Designing a nanobody against bacterial D-aminoacyl-tRNA deacylase

How does a protein grip a surface of glutamates, small side chains and exposed backbone? Such polar groups are already well served by water, so a binder that covers them must supply partners in return. This is the problem posed by our site on bacterial D-aminoacyl-tRNA deacylase, where several strands lie beside the end of a helix. All structures and binding effects described here are computed, not measured.

Target sequence: MIALIQRVEKSWVKVNGEQIAAIGRGYNILLGVMEGDTYEDVTKLVRKVLALRIFPNEEGKMDRNIVQVVGEVLVVSQFTLAGRIKKGNRPDFTGAMEPKGAKTLYELFIEVLSRELTVASGEFGAMMEVGIVNDGPVTIIADSKTL

Starting nanobody: EVQLLESGGGLVQAGDSLRLSCAASGRTSSILTMGWFRQAPGKEREFVAAIIRIRGRTYYADSVKGRFTISRDNAKNTVYLQMNSLKPEDTAIYYCAAIKNTPARGNYLARRVDYWGQGTQVTVSS

Structure prediction before any mutation:
Amino acid sequence: MIALIQRVEKSWVKVNGEQIAAIGRGYNILLGVMEGDTYEDVTKLVRKVLALRIFPNEEGKMDRNIVQVVGEVLVVSQFTLAGRIKKGNRPDFTGAMEPKGAKTLYELFIEVLSRELTVASGEFGAMMEVGIVNDGPVTIIADSKTL
Amino acid sequence: EVQLLESGGGLVQAGDSLRLSCAASGRTSSILTMGWFRQAPGKEREFVAAIIRIRGRTYYADSVKGRFTISRDNAKNTVYLQMNSLKPEDTAIYYCAAIKNTPARGNYLARRVDYWGQGTQVTVSS
Repeated sequence: MIALIQRVEKSWVKVNGEQIAAIGRGYNILLGVMEGDTYEDVTKLVRKVLALRIFPNEEGKMDRNIVQVVGEVLVVSQFTLAGRIKKGNRPDFTGAMEPKGAKTLYELFIEVLSRELTVASGEFGAMMEVGIVNDGPVTIIADSKTL
Repeated sequence: EVQLLESGGGLVQAGDSLRLSCAASGRTSSILTMGWFRQAPGKEREFVAAIIRIRGRTYYADSVKGRFTISRDNAKNTVYLQMNSLKPEDTAIYYCAAIKNTPARGNYLARRVDYWGQGTQVTVSS
């Protein structure tokens, strides 16, 4: 399971011109559910998201986690994180989990994370406009299979 | 499956107070927001108030700010709507709502509600 984590000043999702979710300071997370992922991949990624120390302390050093700064999370489903471009210019997405299973694990990720943080989400499977004001910039890729 | 059971509706006079309750049962762990919508005769269902589970942050429609207060008892999986200084225009069926998301600030849409209660009538006479 892949989480592309961006530290944000603000982030939002629009569907058909309507803003359905928005956060302030925290993370935008693009979440890709891979074939073979389970609930264990969800819990491993959630632990990492909660513990990751990429917010500055009073001296400007990366020392604080998202819980300490009372940050928010916007979770957006992103199966295209499975994309392979080694052959030709059309990406191969066969590594992504099928939509029903992917939606189940995506919803579980949100549920588990929401026990500790304010979590908003996009709409699974919708065409979305995703607004991201990356703060830093700071971007971290977390792969549950290499943690 | 989540089930929502409202109570506390009734007939009151303008200026009176009323308290609505909504008990949630079933798989409530997936619910991130609970709130209230209302529907007056001949009108669309409109947002009234919401409370976020994790930190209890509250949101209100402009028409009810300062008069209505939403609160929560997590041990009972119950949300309350305290309605003070009631006006005839508050007359509606009030619906409990449960949402598997945290909607954008001030953008609570009926079509984004995952579970509805059956509704409770509130009637405010002149």

Residues are numbered sequentially along each chain, not by an antibody scheme. In the starting model, the binder's CDR1 loop meets the target helix, CDR2 sits near the helix's end, and CDR3 reaches across the strands around target I20 and S121. Each candidate makes replacements in the baseline, the best binder so far, which is initially the starting nanobody.

1. We begin with I54N/N107M/R112K. Binder I54 rests against target E116, L117 and T118, binder N107 hydrogen-bonds to the backbone of target Q19, and binder R112 touches target I20 and forms a salt bridge with target E123. The candidate is predicted to bind much more weakly. It has no reliable modelled position, so we can only suspect that the original packing and polar contacts are missed.

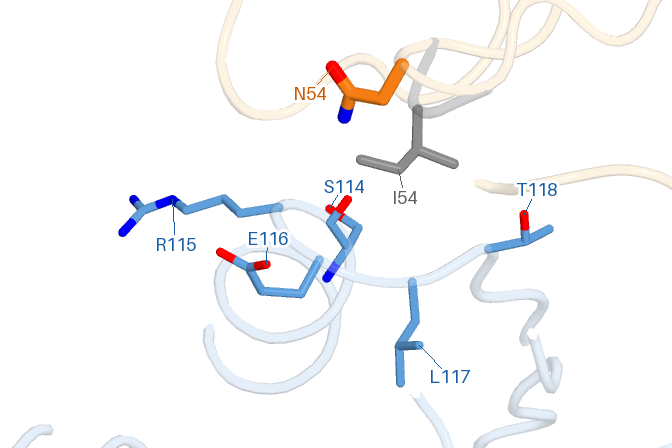
I54N overlaid on the earlier pose near target S114 to T118, with the old side chain gray, the new one orange and target residues blue. Each close-up shows one of several predicted models, with close polar atoms joined by dashes; a bond that most other predictions lack is treated as absent in the text.

2. R27S/S29D changes CDR1, where R27 forms a salt bridge with target E111 and S29 hydrogen-bonds to the same glutamate. Predicted binding is far weaker, and the complex cannot be modelled with confidence. Removing a positive charge and adding a negative one beside a carboxylate plausibly turns attraction into repulsion.

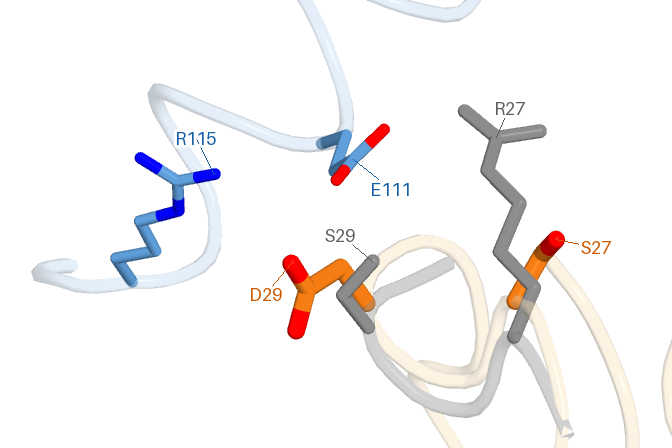
R27S and S29D beside target E111 and R115.

3. In CDR3, P103F/L109F/R112S replaces a proline that grazes target I20, a leucine lying against target E18, and the arginine paired with target E123. This nanobody is expected to bind much more weakly. Its placement is uncertain, but the added aromatic bulk or the missing charge could be responsible.

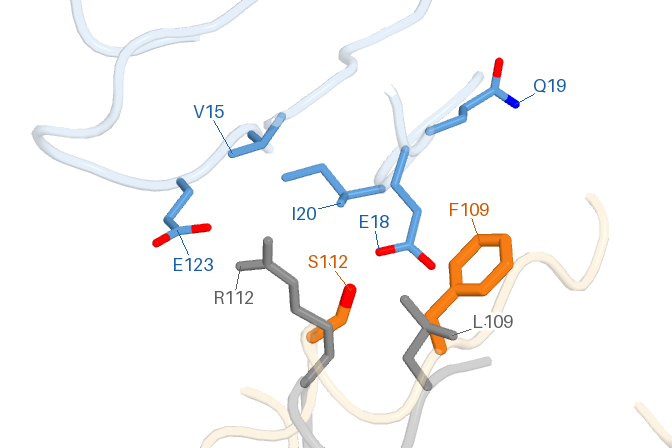
R112S and L109F with target V15, E18, Q19, I20 and E123.

4. K100R/P103L/R112Q alters the same proline and arginine, along with binder K100, the salt-bridge partner of target E107. Much weaker binding is predicted, with no dependable structure. Every candidate lacking R112 has fared badly, which suggests a role for that arginine, although other replacements always accompany its removal.

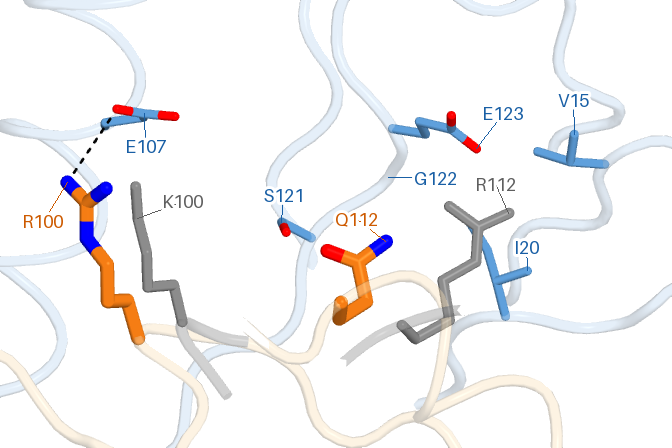
R112Q and K100R among target residues including I20, E107 and E123.

5. Consider A104I/R111Q. Binder A104 nestles against target Q19 and A21 and shares a backbone hydrogen bond with target I20, while binder R111 pairs with target E18. The candidate is predicted to bind far more weakly and finds no convincing position. A branched isoleucine may prevent the backbones from approaching, and glutamine cannot preserve a salt bridge.

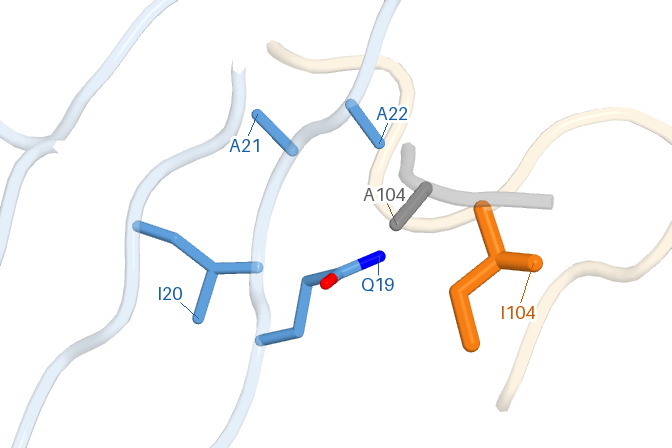
A104I beside target Q19 to A22.

6. N101V/T102S changes neighbours in CDR3. N101 hydrogen-bonds to the backbone and side chain of target S121, while T102 bonds to the backbone of target V119 and touches target A120. This candidate is predicted to bind more tightly, and both replacements enter the baseline. V101 rests on target S121, and S102 pairs backbone to backbone with that serine. Binder P103 and R105 gain backbone bonds to target A22, though binder A104 loses target A21 and binder N107 loses its bond to target Q19. Together, the replacements may let the loop align better with the target strands.

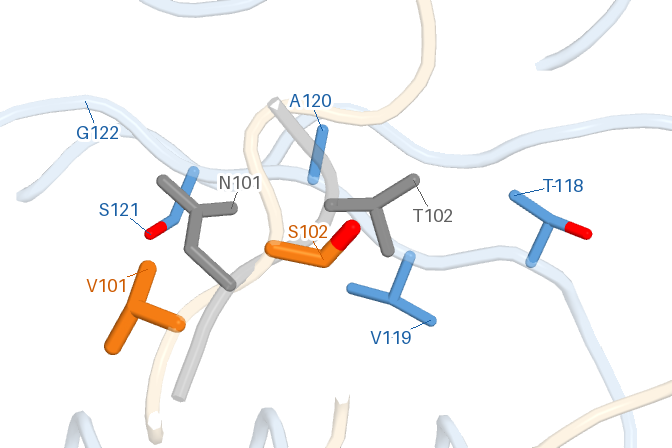
N101V and T102S along target T118 to G122.

7. I54S/R57T/R105G replaces the isoleucine at the end of the target helix and two arginines that form salt bridges with target E72. R105 also lies against target A22 and I23. The result is predicted to bind much more weakly than the new baseline. No trustworthy pose emerges, but leaving target E72 without these partners is a plausible cost.

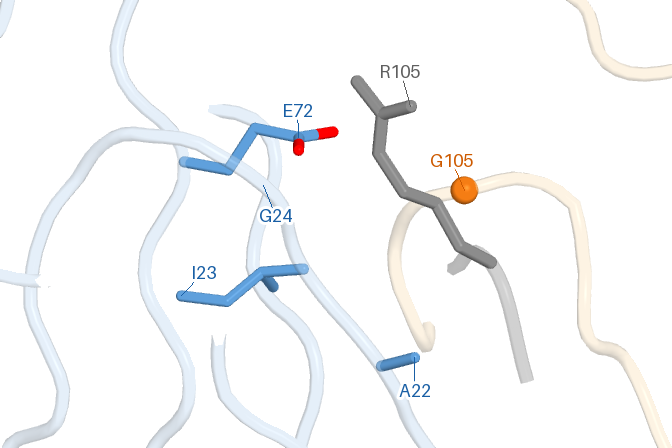
R105G near target A22, I23, G24 and E72.

8. In I52L/I54S/I99L, the original I52 only brushes target T118, I54 contacts target E116 to T118, and I99 has no consistent target contact. Tighter binding is predicted, so all three replacements are carried forward. S54 now touches target S114 and hydrogen-bonds to the backbone of target S114, L117 and T118, while the leucines add no contacts. Binder S29, L32 and V101 loosen their hold on target E111, S114 and S121, respectively. A small hydroxyl probably suits the exposed backbone at a helix end, although the leucines could contribute indirectly. Candidate 7 also contained I54S, which points toward its arginine replacements as the trouble.

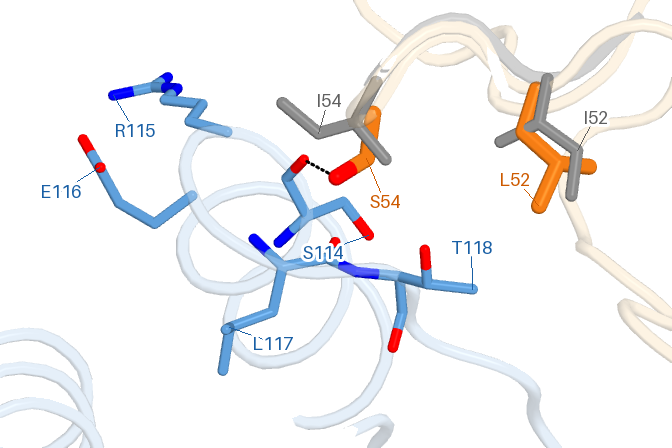
I54S and I52L beside target S114 to T118.

9. R55H/N107W replaces an arginine that skims target E116 and T118 and an asparagine whose backbone now pairs with target Q19. The candidate is predicted to bind far more weakly. H55 bonds to the backbone of target E116, and W107 keeps the backbone pairing while covering target E18 and Q19. However, binder S54 loses its bond to target T118, and binder R105 loses touch with target G24. The new contacts may come at the expense of better ones.

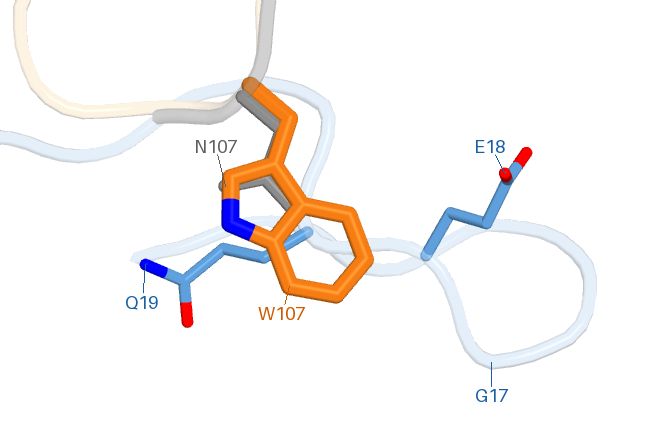
N107W beside target G17, E18 and Q19.

10. Take R105K/R111Q. Binder R105 stretches along target A22, I23 and G24 and pairs with target E72, while binder R111 now pairs with target E123. Predicted binding falls sharply, and the pose is unresolved. Lysine retains the charge but may not substitute for arginine's broad guanidinium group; alternatively, losing the charge at 111 could explain the result.

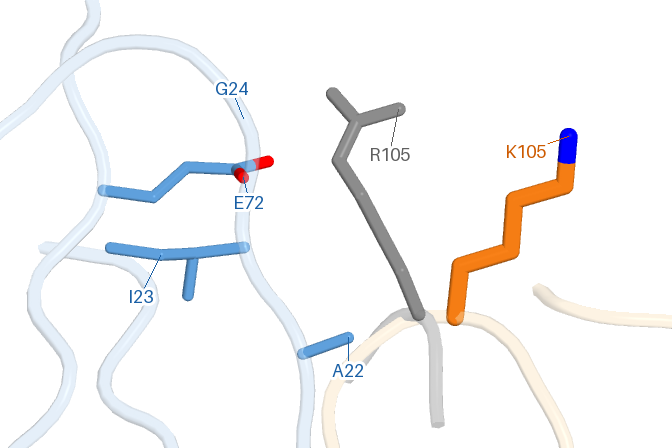
R105K overlaid on the earlier pose, with target A22 to G24 and E72.

11. S54N/R105Q/G106S replaces the serine bonded to the helix end, the arginine paired with target E72, and a glycine lightly touching target Q19 to A22. The modelled candidate binds much more weakly. N54 bonds to the backbone of target E116 instead, Q105 bonds to the backbone of target I20 and A22 without a salt bridge, and S106 makes no lasting contact. Binder P103 and N107 lose their backbone pairing, suggesting that CDR3 sits less well.

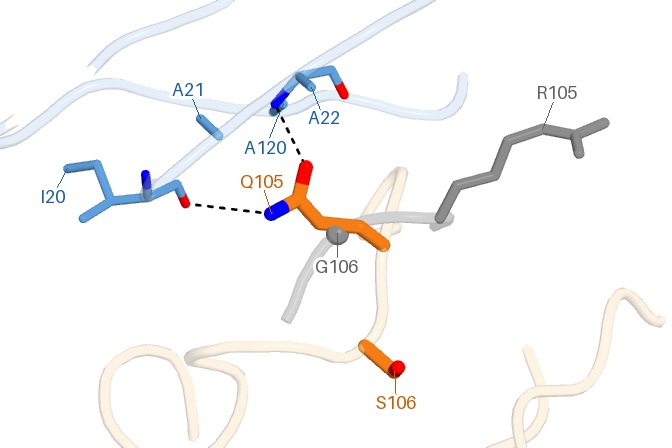
R105Q and G106S near target I20 to A22 and A120, with the old binder overlaid on the new pose.

12. V101N/S102T/Y108F restores two starting residues and removes a hydroxyl from Y108, which has no regular target partner. In the baseline, V101 grazes target S121, and S102 bonds to the backbone of target V119 and S121. This combination is predicted to bind far more weakly. N101 and T102 recover their original contacts, but the pose shifts, breaking the bonds from binder S54 to target S114 and binder P103 to target A22. This supports the idea that positions 101 and 102 help seat the binder.

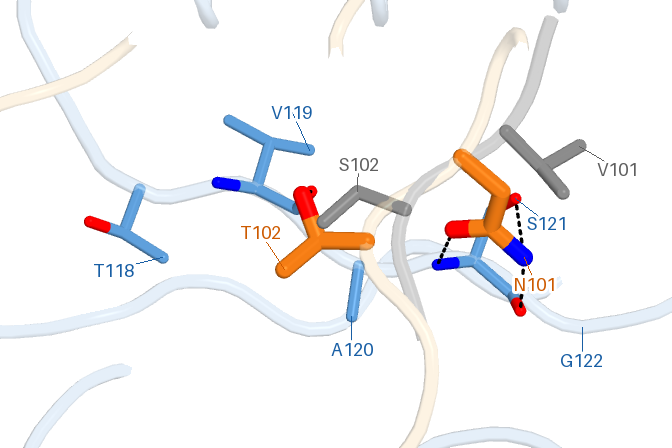
S102T and V101N along target T118 to G122.

13. R105S/G106Y shortens the side chain that reaches target E72 and puts a ring on the glycine beside target Q19 to A22. Binding is expected to be much weaker. With no credible pose to inspect, a lost salt bridge and crowding against the strand remain conjectures.

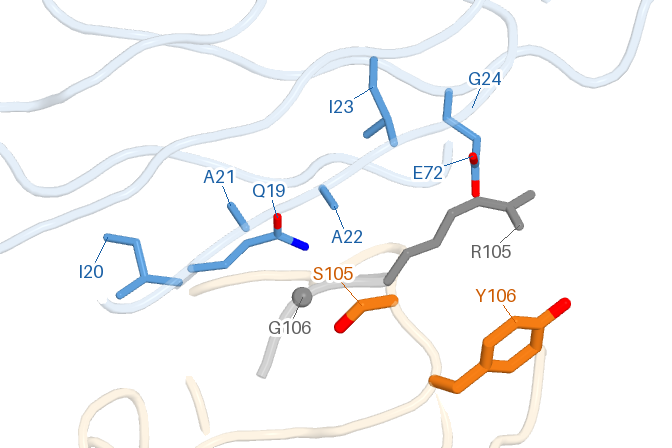
R105S and G106Y with target Q19 to G24 and E72.

14. S29V/R53L puts hydrophobic side chains at two positions that make only glancing contact with target E111. The candidate is predicted to bind more weakly. Neither new residue engages the target steadily, binder R112 takes over target E123 from binder R111, and binder S54 loses its bonds to target L117 and T118. Peripheral residues may thus help position the central ones.

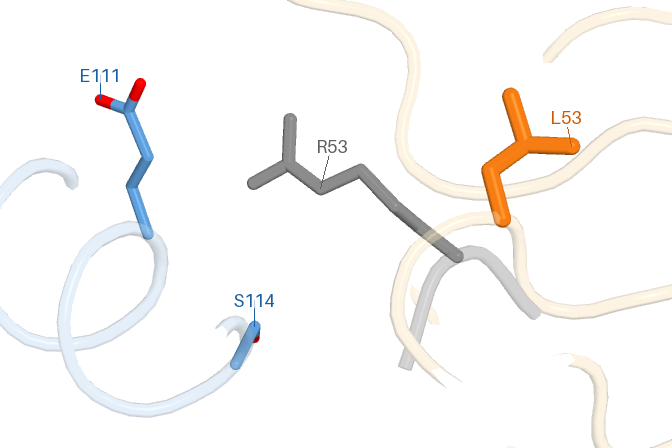
R53L near target E111 and S114.

15. With V101L/R105L, leucines replace the valine brushing target S121 and the arginine paired with target E72. The prediction is for much weaker binding, with no well-defined complex. Leucine offers hydrocarbon for packing, but probably lacks the reach and charge that suit position 105.

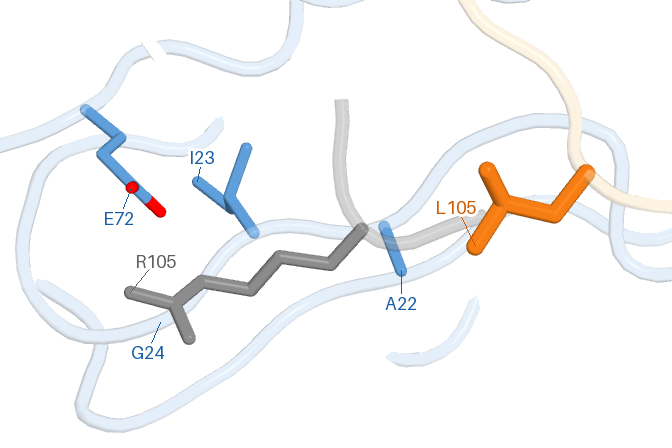
R105L overlaid on the earlier pose, beside target A22 to G24 and E72.

16. R57I/S102T/Y108F changes the other arginine paired with target E72, the serine bonded to target V119 and S121, and the tyrosine without a steady partner. This nanobody is predicted to bind far more weakly. I57 merely brushes target T118, T102 rests on target V119 without the serine's hydrogen bonds, and binder R105 loses its backbone bond to target A22. Both the missing charge and threonine's extra methyl group may contribute.

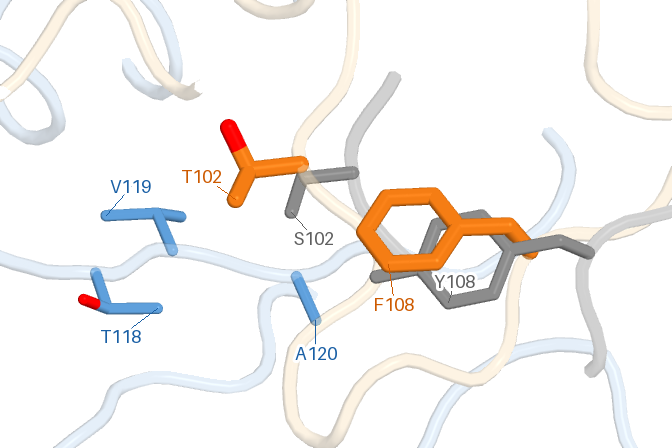
S102T and Y108F with target T118, V119 and A120.

17. S54D/S102K introduces charges in place of the serines bonded to target backbone at the helix end and at V119 and S121. Computed binding is much weaker. The binder shifts, D54 has no stable contact, and K102 reaches the backbone of target S114 and R115. Binder R57 loses target E72, and the backbone pairing with target A22 disappears. Aspartate's side chain cannot donate hydrogen bonds to carbonyls, and the long lysine may draw CDR3 out of place.

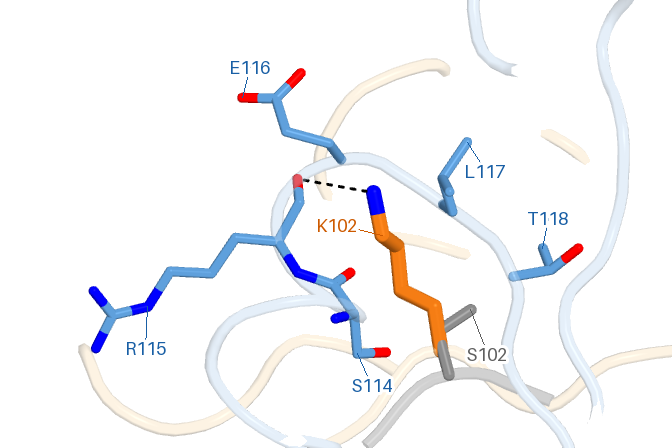
S102K near target S114 to T118, with the old binder overlaid on the new pose.

18. S54T/G106P adds a methyl group to the serine bonded to target S114, L117 and T118, and puts a rigid ring in place of the glycine beside target Q19 to A22. The candidate is predicted to bind more weakly. In a shifted pose, T54 keeps the bond to target S114 and leans on target E116 and L117, P106 has no steady contact, and binder P103 and R105 lose their bonds to target A22. Proline may restrict the loop, while threonine may fit the helix end less neatly.

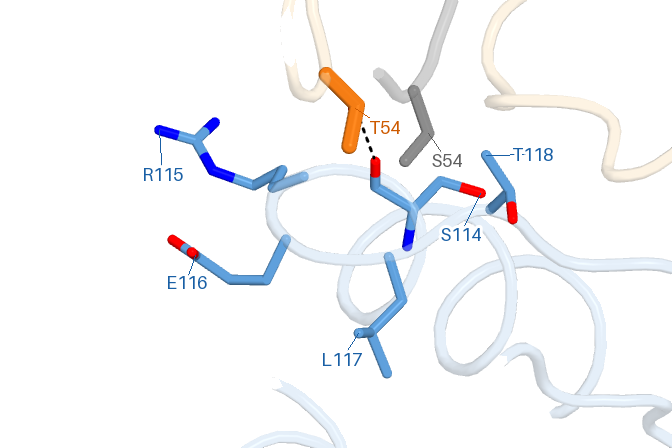
S54T beside target S114 to T118.

The best design overall is candidate 8, which carries I52L/I54S/I99L/N101V/T102S. It is predicted to bind much more tightly than the starting nanobody, and its interface is modelled with confidence.

Final sequence: EVQLLESGGGLVQAGDSLRLSCAASGRTSSILTMGWFRQAPGKEREFVAAILRSRGRTYYADSVKGRFTISRDNAKNTVYLQMNSLKPEDTAIYYCAALKVSPARGNYLARRVDYWGQGTQVTVSS

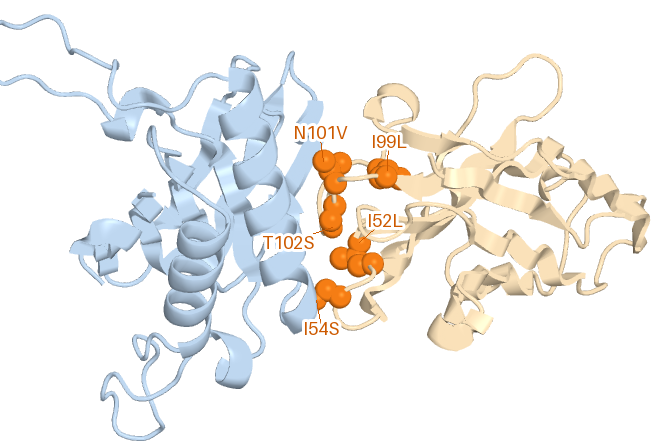
The whole final complex, with the target pale blue, the binder pale orange and side chains that differ from the start as orange spheres.

What does this target want from a binder? The predictions favor hydrogen bonds to its backbone, supported by salt bridges. Small serines suit binder position 54, at the helix end, and position 102, beside target V119 and S121. These come with valine at 101 and leucines at 52 and 99; since no replacement is tested alone, individual credit remains an inference. The favored CDR3 pairs its backbone with target A22 through P103 and R105 and with target Q19 through N107, keeping glycine at 106.

The predictions also favor arginines at binder 57 and 105 for target E72 and at 111 for target E123, with binder L109 against target E18 and binder R112 against target I20. They disfavor combinations that remove these arginines, put larger or charged side chains at 54 or 102, or add bulk or rigidity at 104, 106 or 107. Even a replacement that makes new contacts is best avoided if it disturbs the backbone bonds elsewhere.